Minibinder edits against a DUF2849 protein

The target is a DUF2849 domain-containing protein from Alphaproteobacteria.

Target sequence: MPAKSVTANRLSDGTVVYLTPGGGWSEYVREADWREDKEEQQALLERGEADVARSIVLDAYLIDVAIGEDGTPWPTRNREVIRSLGPTTRLDLGKQAELEG

Starting binder: HPPFTKEAMKEIYRQAKRIIKTMTREEAYQKFAELFSKYGLTFEVYEEMPEAVWIVFVDKNGKRYSLGFADSFKGNQ

In silico complex, binder last:
């Protein structure tokens, strides 16, 4: 079963975020909670959707992730990799600008 | 212009996602102009087709917003 995480856009500024094990949202996909079990994936999504209802985030959805050797998730679809870092045409936008150096 | 509130942000997100998913590139740019003009916002669109679209916009106070969508315009999906 592929692992999945929940992503959304933060309401306050639109920033791409990921639901964490602690129940908050992180701008960094490496901090995302992830589950391989389908029922646990659905429960994770429902936690994200509750925060949509509370106006904390805009639109929560599941994405497929691969788990690295260090235990951290990384999106498997290029669309979601780009979304997690920023557009390749503007390296000064998104999280990728923070990761240089 | 209407005040830029949480409700405005929700509407902008909803409309931007709808525009990206349902319109061609040319139609979408026209509709983005209409949408952001309604709120007095300046905006730029950054495309990574067929992978993603970013919309960056700035409110009257200079605060920047960045909506990244893992979606593509109609005809590029």
């Amino acid at each position: 079963m592929p692992a999945k995480s929940v992503t959304a856009n933060r309401l306050s500024d639109g920033t791409v975020v990921y639901l964490t094990p602690g129940g908050g949202w992180s701008e960094y996909v490496r901090e995302a909670d992830w589950r391989e079990d389908k029922e646990e994936q659905q429960a994770l999504l429902e936690r994200g959707e509750a925060d949509v209802a509370r106006s904390i985030v805009l639109d929560a959805y599941l994405i497929d992730v691969a788990i690295g050797e260090d235990g951290t998730p990384w999106p498997t679809r290029n669309r979601e990799v780009i979304r997690s870092l920023g557009p390749t045409t503007r390296l000064d936008l998104g999280k990728q600008a923070e990761l240089e150096g | 212009h209407p005040p830029f509130t949480k409700e405005a942000m929700k509407e902008i997100y909803r409309q931007a996602k709808r525009i990206i998913k349902t319109m061609t590139r040319e139609e979408a740019y026209q509709k983005f102009a209409e949408l952001f003009s309604k709120y007095g916002l300046t905006f730029e669109v950054y495309e990574e087709m067929p992978e993603a679209v970013w919309i960056v916009f700035v409110d009257k106070n200079g605060k920047r917003y960045s909506l990244g969508f893992a979606d593509s315009f109609k005809g590029n999906q």

Every structure and outcome here is a computed prediction, untested by experiment.

1. M9→L with K10→A, in the binder's first helix, ranks worse than the starting design. Both original side chains lie against target L11 and L58, and K10 also hydrogen-bonds to target S55. The leucine shifts to target D13, while the alanine keeps only L58. Less cover for the target's leucines is a likely cost, though neither edit is tested alone.

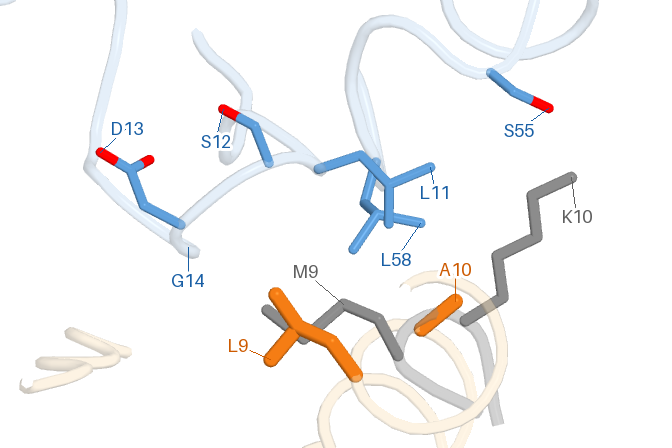
M9→L and K10→A near target L11, S55 and L58, with old side chains gray, new ones orange and target residues blue. Dashes in these pictures mark polar contacts in a single prediction; the text counts only contacts that most of the models share.

2. The mutant carrying Y46→Q, E48→H, Y65→S and A70→R underperforms in silico. In the binder's sheet, Q46 trades a hydrogen bond to target R90 for bonding to T88, H48 lets go of T88, and S65 loses target S12. In the loop, R70 finds a salt bridge with target D59 but leaves E80 and R83. The new polar contacts apparently do not repay the lost packing.

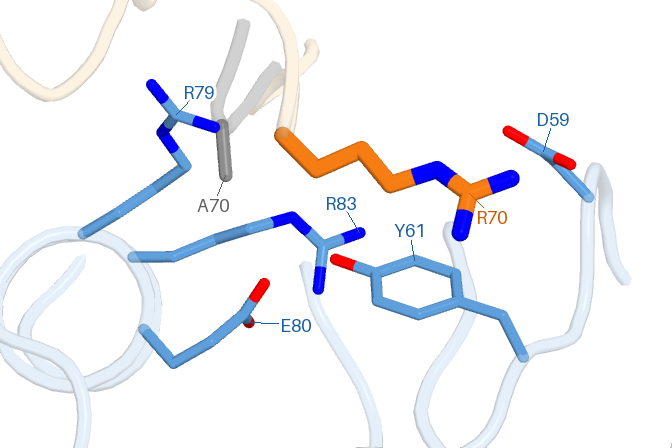
A70→R with target D59, Y61, R79, E80 and R83.

3. Y65→R alone, in the third strand, ranks worse. The tyrosine rests against target S12 and D13. The arginine instead hydrogen-bonds to the S12 backbone, and binder K63 loses its own bond there. This suggests the target loop is better served by a ring to lean on than by a flexible positive charge.

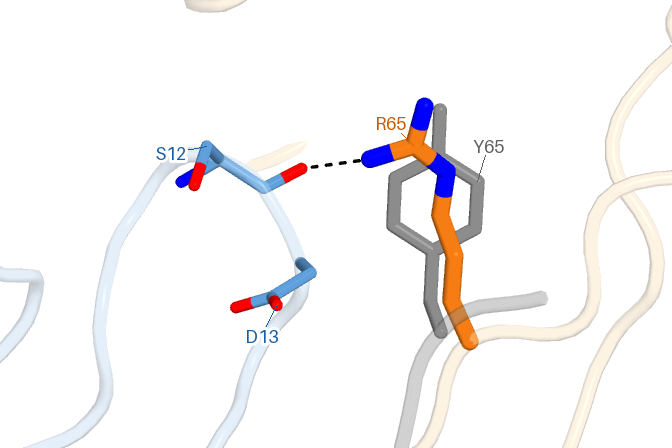
Y65→R beside target S12 and D13.

4. K6→V, in the first helix, outperforms the starting design in silico and becomes the running best. Either residue contacts target L11, but a compact hydrocarbon plausibly suits that leucine better than a charged chain does. Binder E51 also gains a salt bridge with target R79, so the benefit may not be purely local.

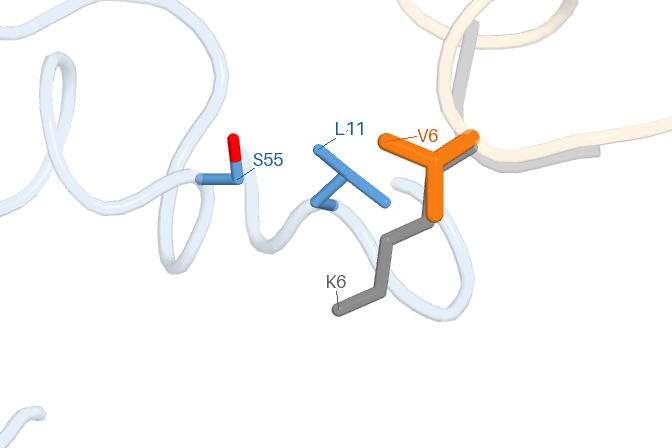
K6→V with target L11 and S55.

5. With V6 in place, Y65→R ranks far worse than the running best. This time the arginine touches target D13 as well as bonding to the S12 backbone, but binder K63 again loses its bond. Binder M9 also slips off target L58, and binder Y46 off target P87. A nearby aspartate is evidently not enough to make arginine useful here.

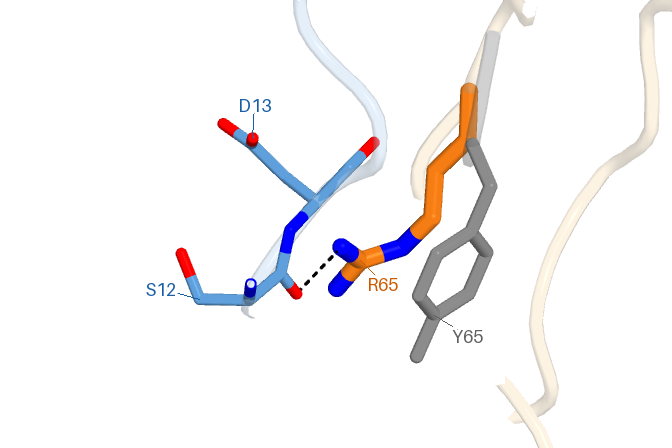
Y65→R next to target S12 and D13.

6. A70→W, in the loop after the third strand, underperforms by a wide margin in silico. Alanine nestles against R79, E80 and R83 of the target helix, whereas tryptophan finds no lasting contact. Binder E51 loses its hold on R79 too, salt bridge included. The indole is probably too large for this close approach.

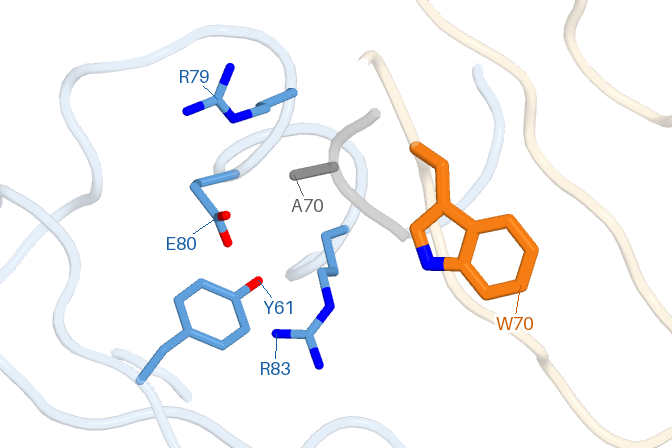
A70→W with target Y61, R79, E80 and R83.

7. Together, E48→H, E51→K, G68→A and A70→L rank far worse. H48 preserves the hydrogen bonding to target T88, and L70 still reaches target R79 and R83. K51, however, puts a positive charge where glutamate paired with R79, and now only grazes it, while A68 loses the glycine's backbone bond to R83. Charge reversal is a reasonable suspect, but this mutant does not isolate it.

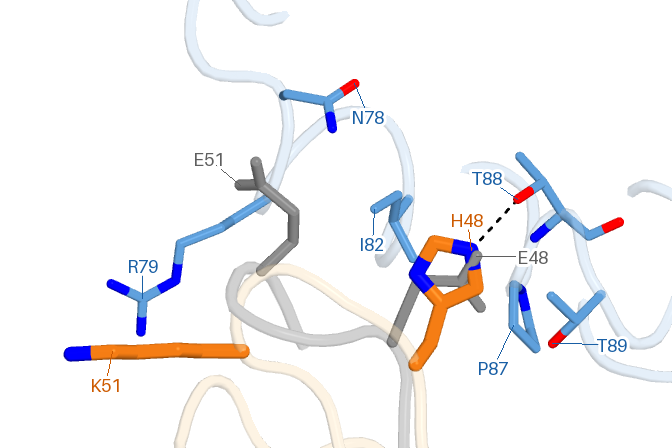
E48→H and E51→K with target R79, I82 and T88.

8. E51→Q with W54→F, both in the second strand, ranks better, and the pair is carried forward. Glutamine gives up the salt bridge but stays against target R79 and I82. Phenylalanine keeps the tryptophan's seat on target R83, G86 and P87, losing V16. New backbone hydrogen bonds run from binder S66 to target T15 and from binder G68 to target N9, and binder A52 meets I82. A better-seated sheet may explain the gain, which belongs to the edits jointly.

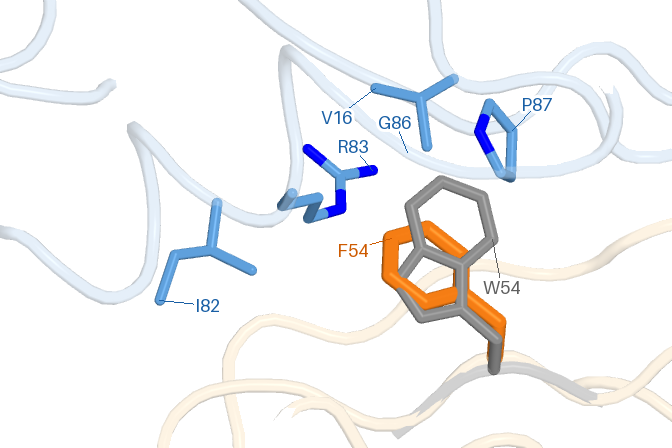
W54→F among target V16, R83, G86 and P87.

9. Combining K63→L and A70→Y gives a mutant that ranks far worse. In the running best, K63 hydrogen-bonds to the backbone of target S12 and A70 fits against the target helix. The mutant cannot be placed reliably on the target, so its contacts explain nothing, although trouble with a ring at position 70 would echo A70→W.

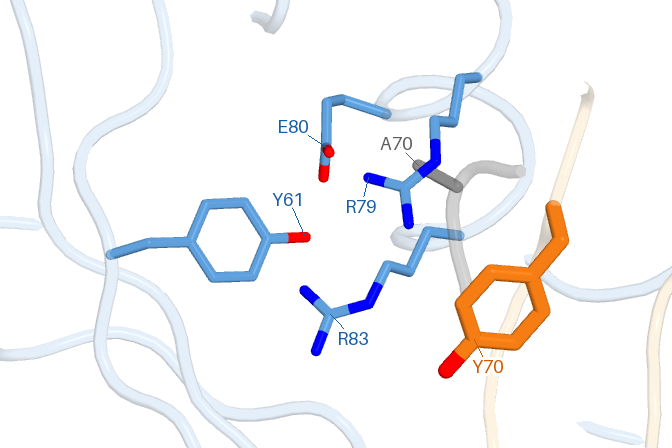
A70→Y with target Y61, R79, E80 and R83.

10. Q51→Y plus A70→W underperforms heavily in silico. Both original residues touch target R79, and both replacements are large aromatics. Crowding along that helix is plausible, but the modelled binding arrangement is too uncertain to show it.

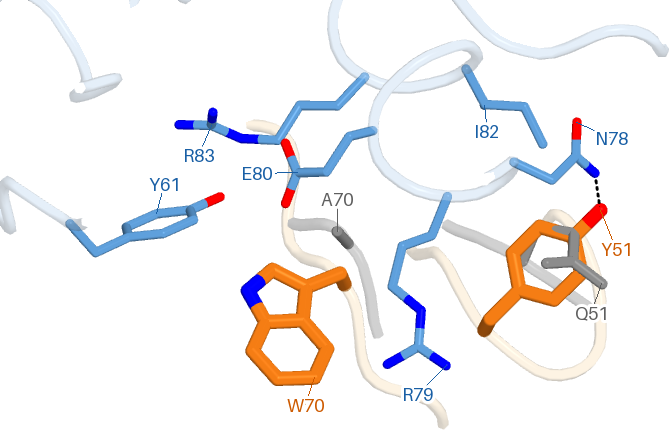
A70→W and Q51→Y near target R79, E80, I82 and R83.

11. F54→M ranks worse. The ring spans target R83, G86 and P87, while methionine reaches only P87. The backbone bonds to target T15 and N9 disappear as well, and renewed contact between binder Y46 and target R90 does not compensate. A flat, rigid side chain here seems to help position the neighboring strand.

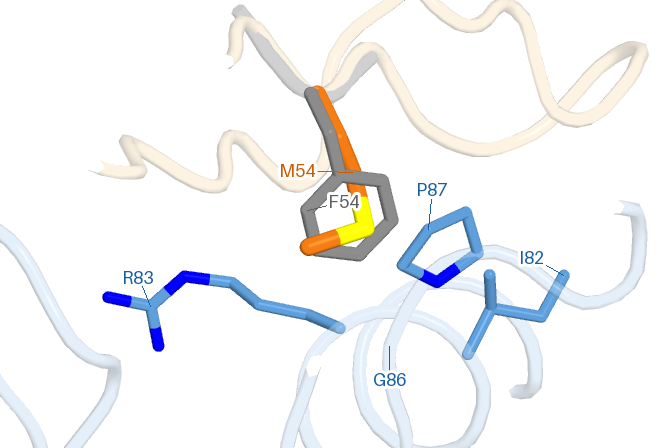
F54→M with target R83, G86 and P87.

12. The mutant with P50→G, Q51→E, V56→K and R64→K outperforms the running best in silico and replaces it. The restored E51 forms a salt bridge with target R79, as does binder D71, and binder M49 settles against target I82. G50 and K64 make only glancing contact, and K56 loses the valine's packing against target L91. Charge pairing around R79, perhaps eased by a more flexible loop, is an attractive explanation, but no single edit can be credited.

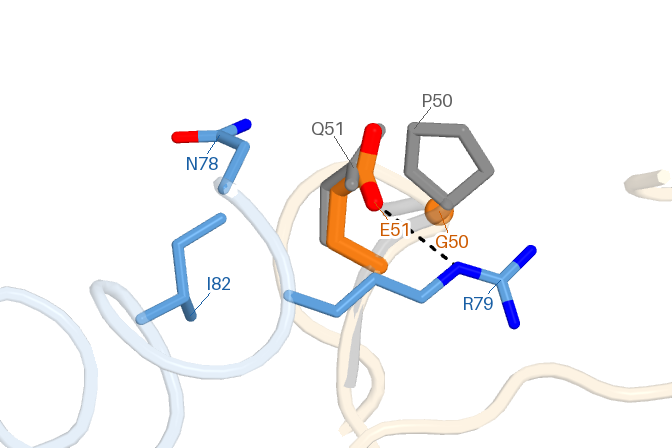
Q51→E and P50→G beside target N78, R79 and I82.

13. Y65→H with L67→T, in the third strand, ranks worse. Histidine keeps target D13 but loses S12. Threonine hydrogen-bonds to target N9 and the G14 backbone, where leucine simply packed. Meanwhile binder V6, M9 and Y13 lose contact with target L11, L58 and N9, respectively, so the added bonds appear to come at the expense of the binder helix's fit.

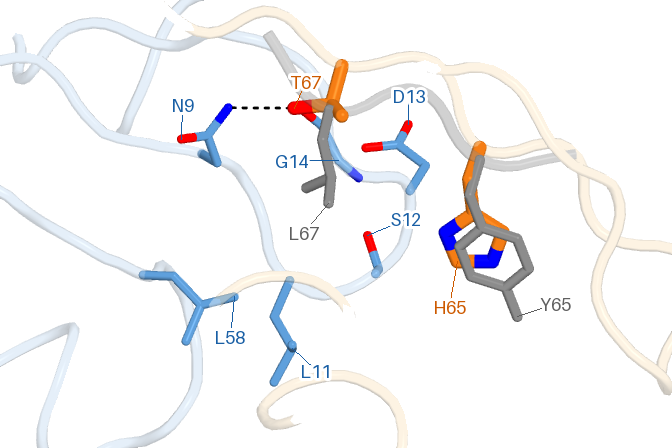
L67→T and Y65→H with target N9, S12, D13 and G14.

14. At the same positions, Y65→F with L67→K ranks far worse. The edits remove a hydroxyl beside target S12 and D13 and put a charge where leucine lay against target N9 and G14. Burying lysine seems the greater liability, but no dependable pose emerges to confirm that.

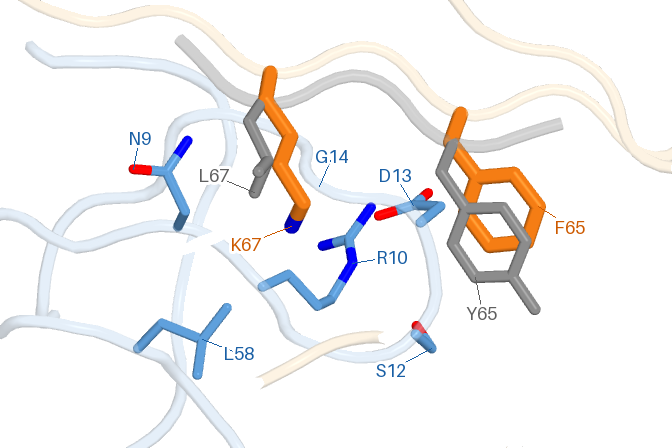
L67→K and Y65→F with target N9, S12, D13 and G14.

15. E51→D underperforms sharply in silico. Aspartate still touches target R79 but loses both the salt bridge and the packing against target I82. The bridge from binder D71 to R79 goes too. Since the charge is unchanged, glutamate's extra methylene probably supplies the reach this site needs.

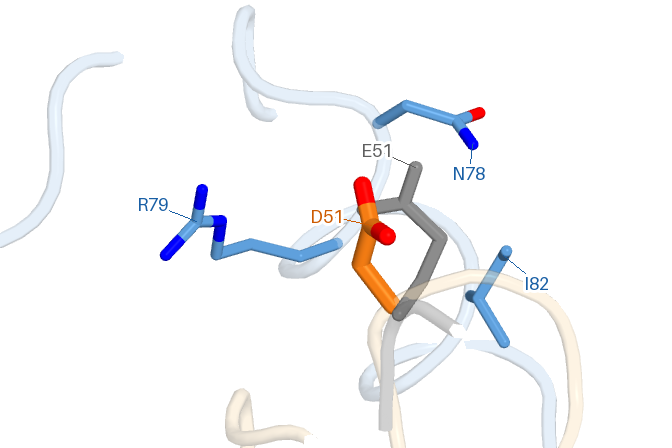
E51→D with target N78, R79 and I82.

16. E48→D, in the first strand, with F69→Y, in the third, ranks far worse. The shorter acid exchanges a salt bridge with target R90 for hydrogen bonds to target T88, while either ring at 69 hardly meets the target. Elsewhere, binder Y13 loses its bond to target D59, and binder M49 and L67 lose packing. The cost may be spread across the interface.

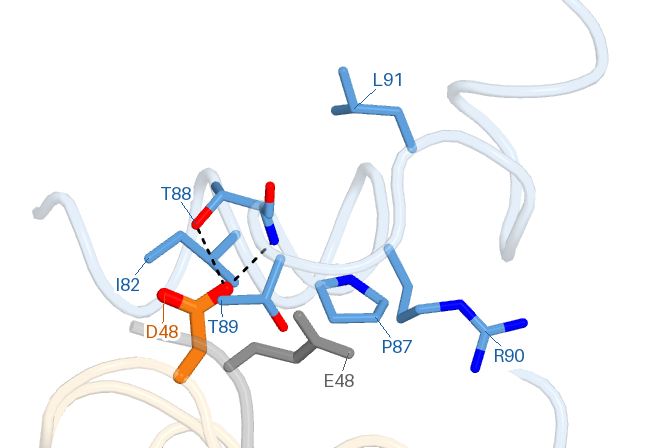
E48→D with target I82, T88 and R90.

17. M9→L, Y13→F, Y46→F and A52→V together underperform in silico. L9 keeps target L11 but loses L58, and F13 packs as tyrosine did but has no hydroxyl to offer target D59. F46 only brushes target P87. V52 spreads further over the target helix, yet binder A70 loses target E80 and R83. Any of these losses could contribute.

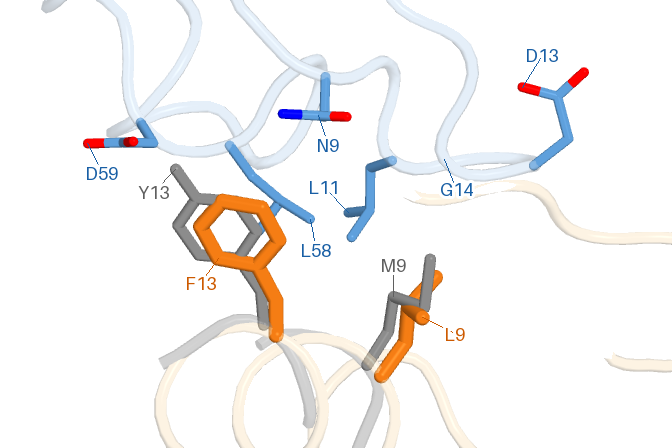
Y13→F and M9→L with target N9, L11, L58 and D59.

18. L67→H with D71→Q ranks worse. Histidine only skims target N9 and G14, where leucine packed, and neutral glutamine cannot keep the salt bridge with target R79. The backbone bond from binder G68 to N9 also goes. Poorer packing and lost charge pairing are both credible causes.

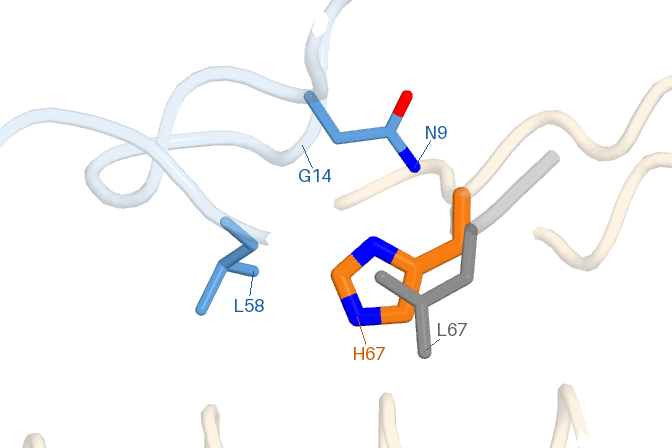
L67→H with target N9, G14 and L58.

The overall best is mutant 12, which ranks far better than the start and has a confidently predicted interface. It carries K6→V, P50→G, W54→F, V56→K and R64→K, with position 51 back at glutamate.

Final binder: HPPFTVEAMKEIYRQAKRIIKTMTREEAYQKFAELFSKYGLTFEVYEEMGEAVFIKFVDKNGKKYSLGFADSFKGNQ

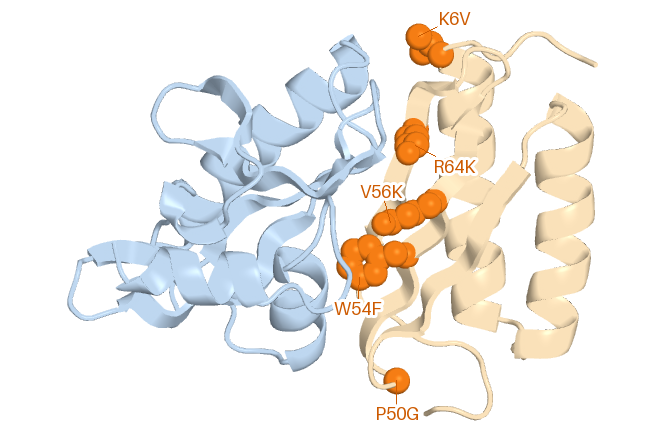
The final complex, with the target pale blue, the binder pale orange and side chains that differ from the start as orange spheres.

In the binder's helix, the predictions favor nonpolar cover for target L11 and L58, supplied by V6, M9 and the stem of K10, with binder Y13 and K17 engaging target D59. In the third strand, they favor backbone bonding through S66 and G68, flanked by tyrosine at 65 and leucine at 67. Against the target helix, they favor phenylalanine at binder position 54, a small alanine at 70, and the acids E51 and D71 around target R79, while binder E48 reaches target R90. They argue against bulk at 70, arginine at 65, and methionine at 54 or aspartate at 51. On the weaker evidence of combined edits, they also discourage lysine at 51, a shorter acid at 48 and polar side chains at 67.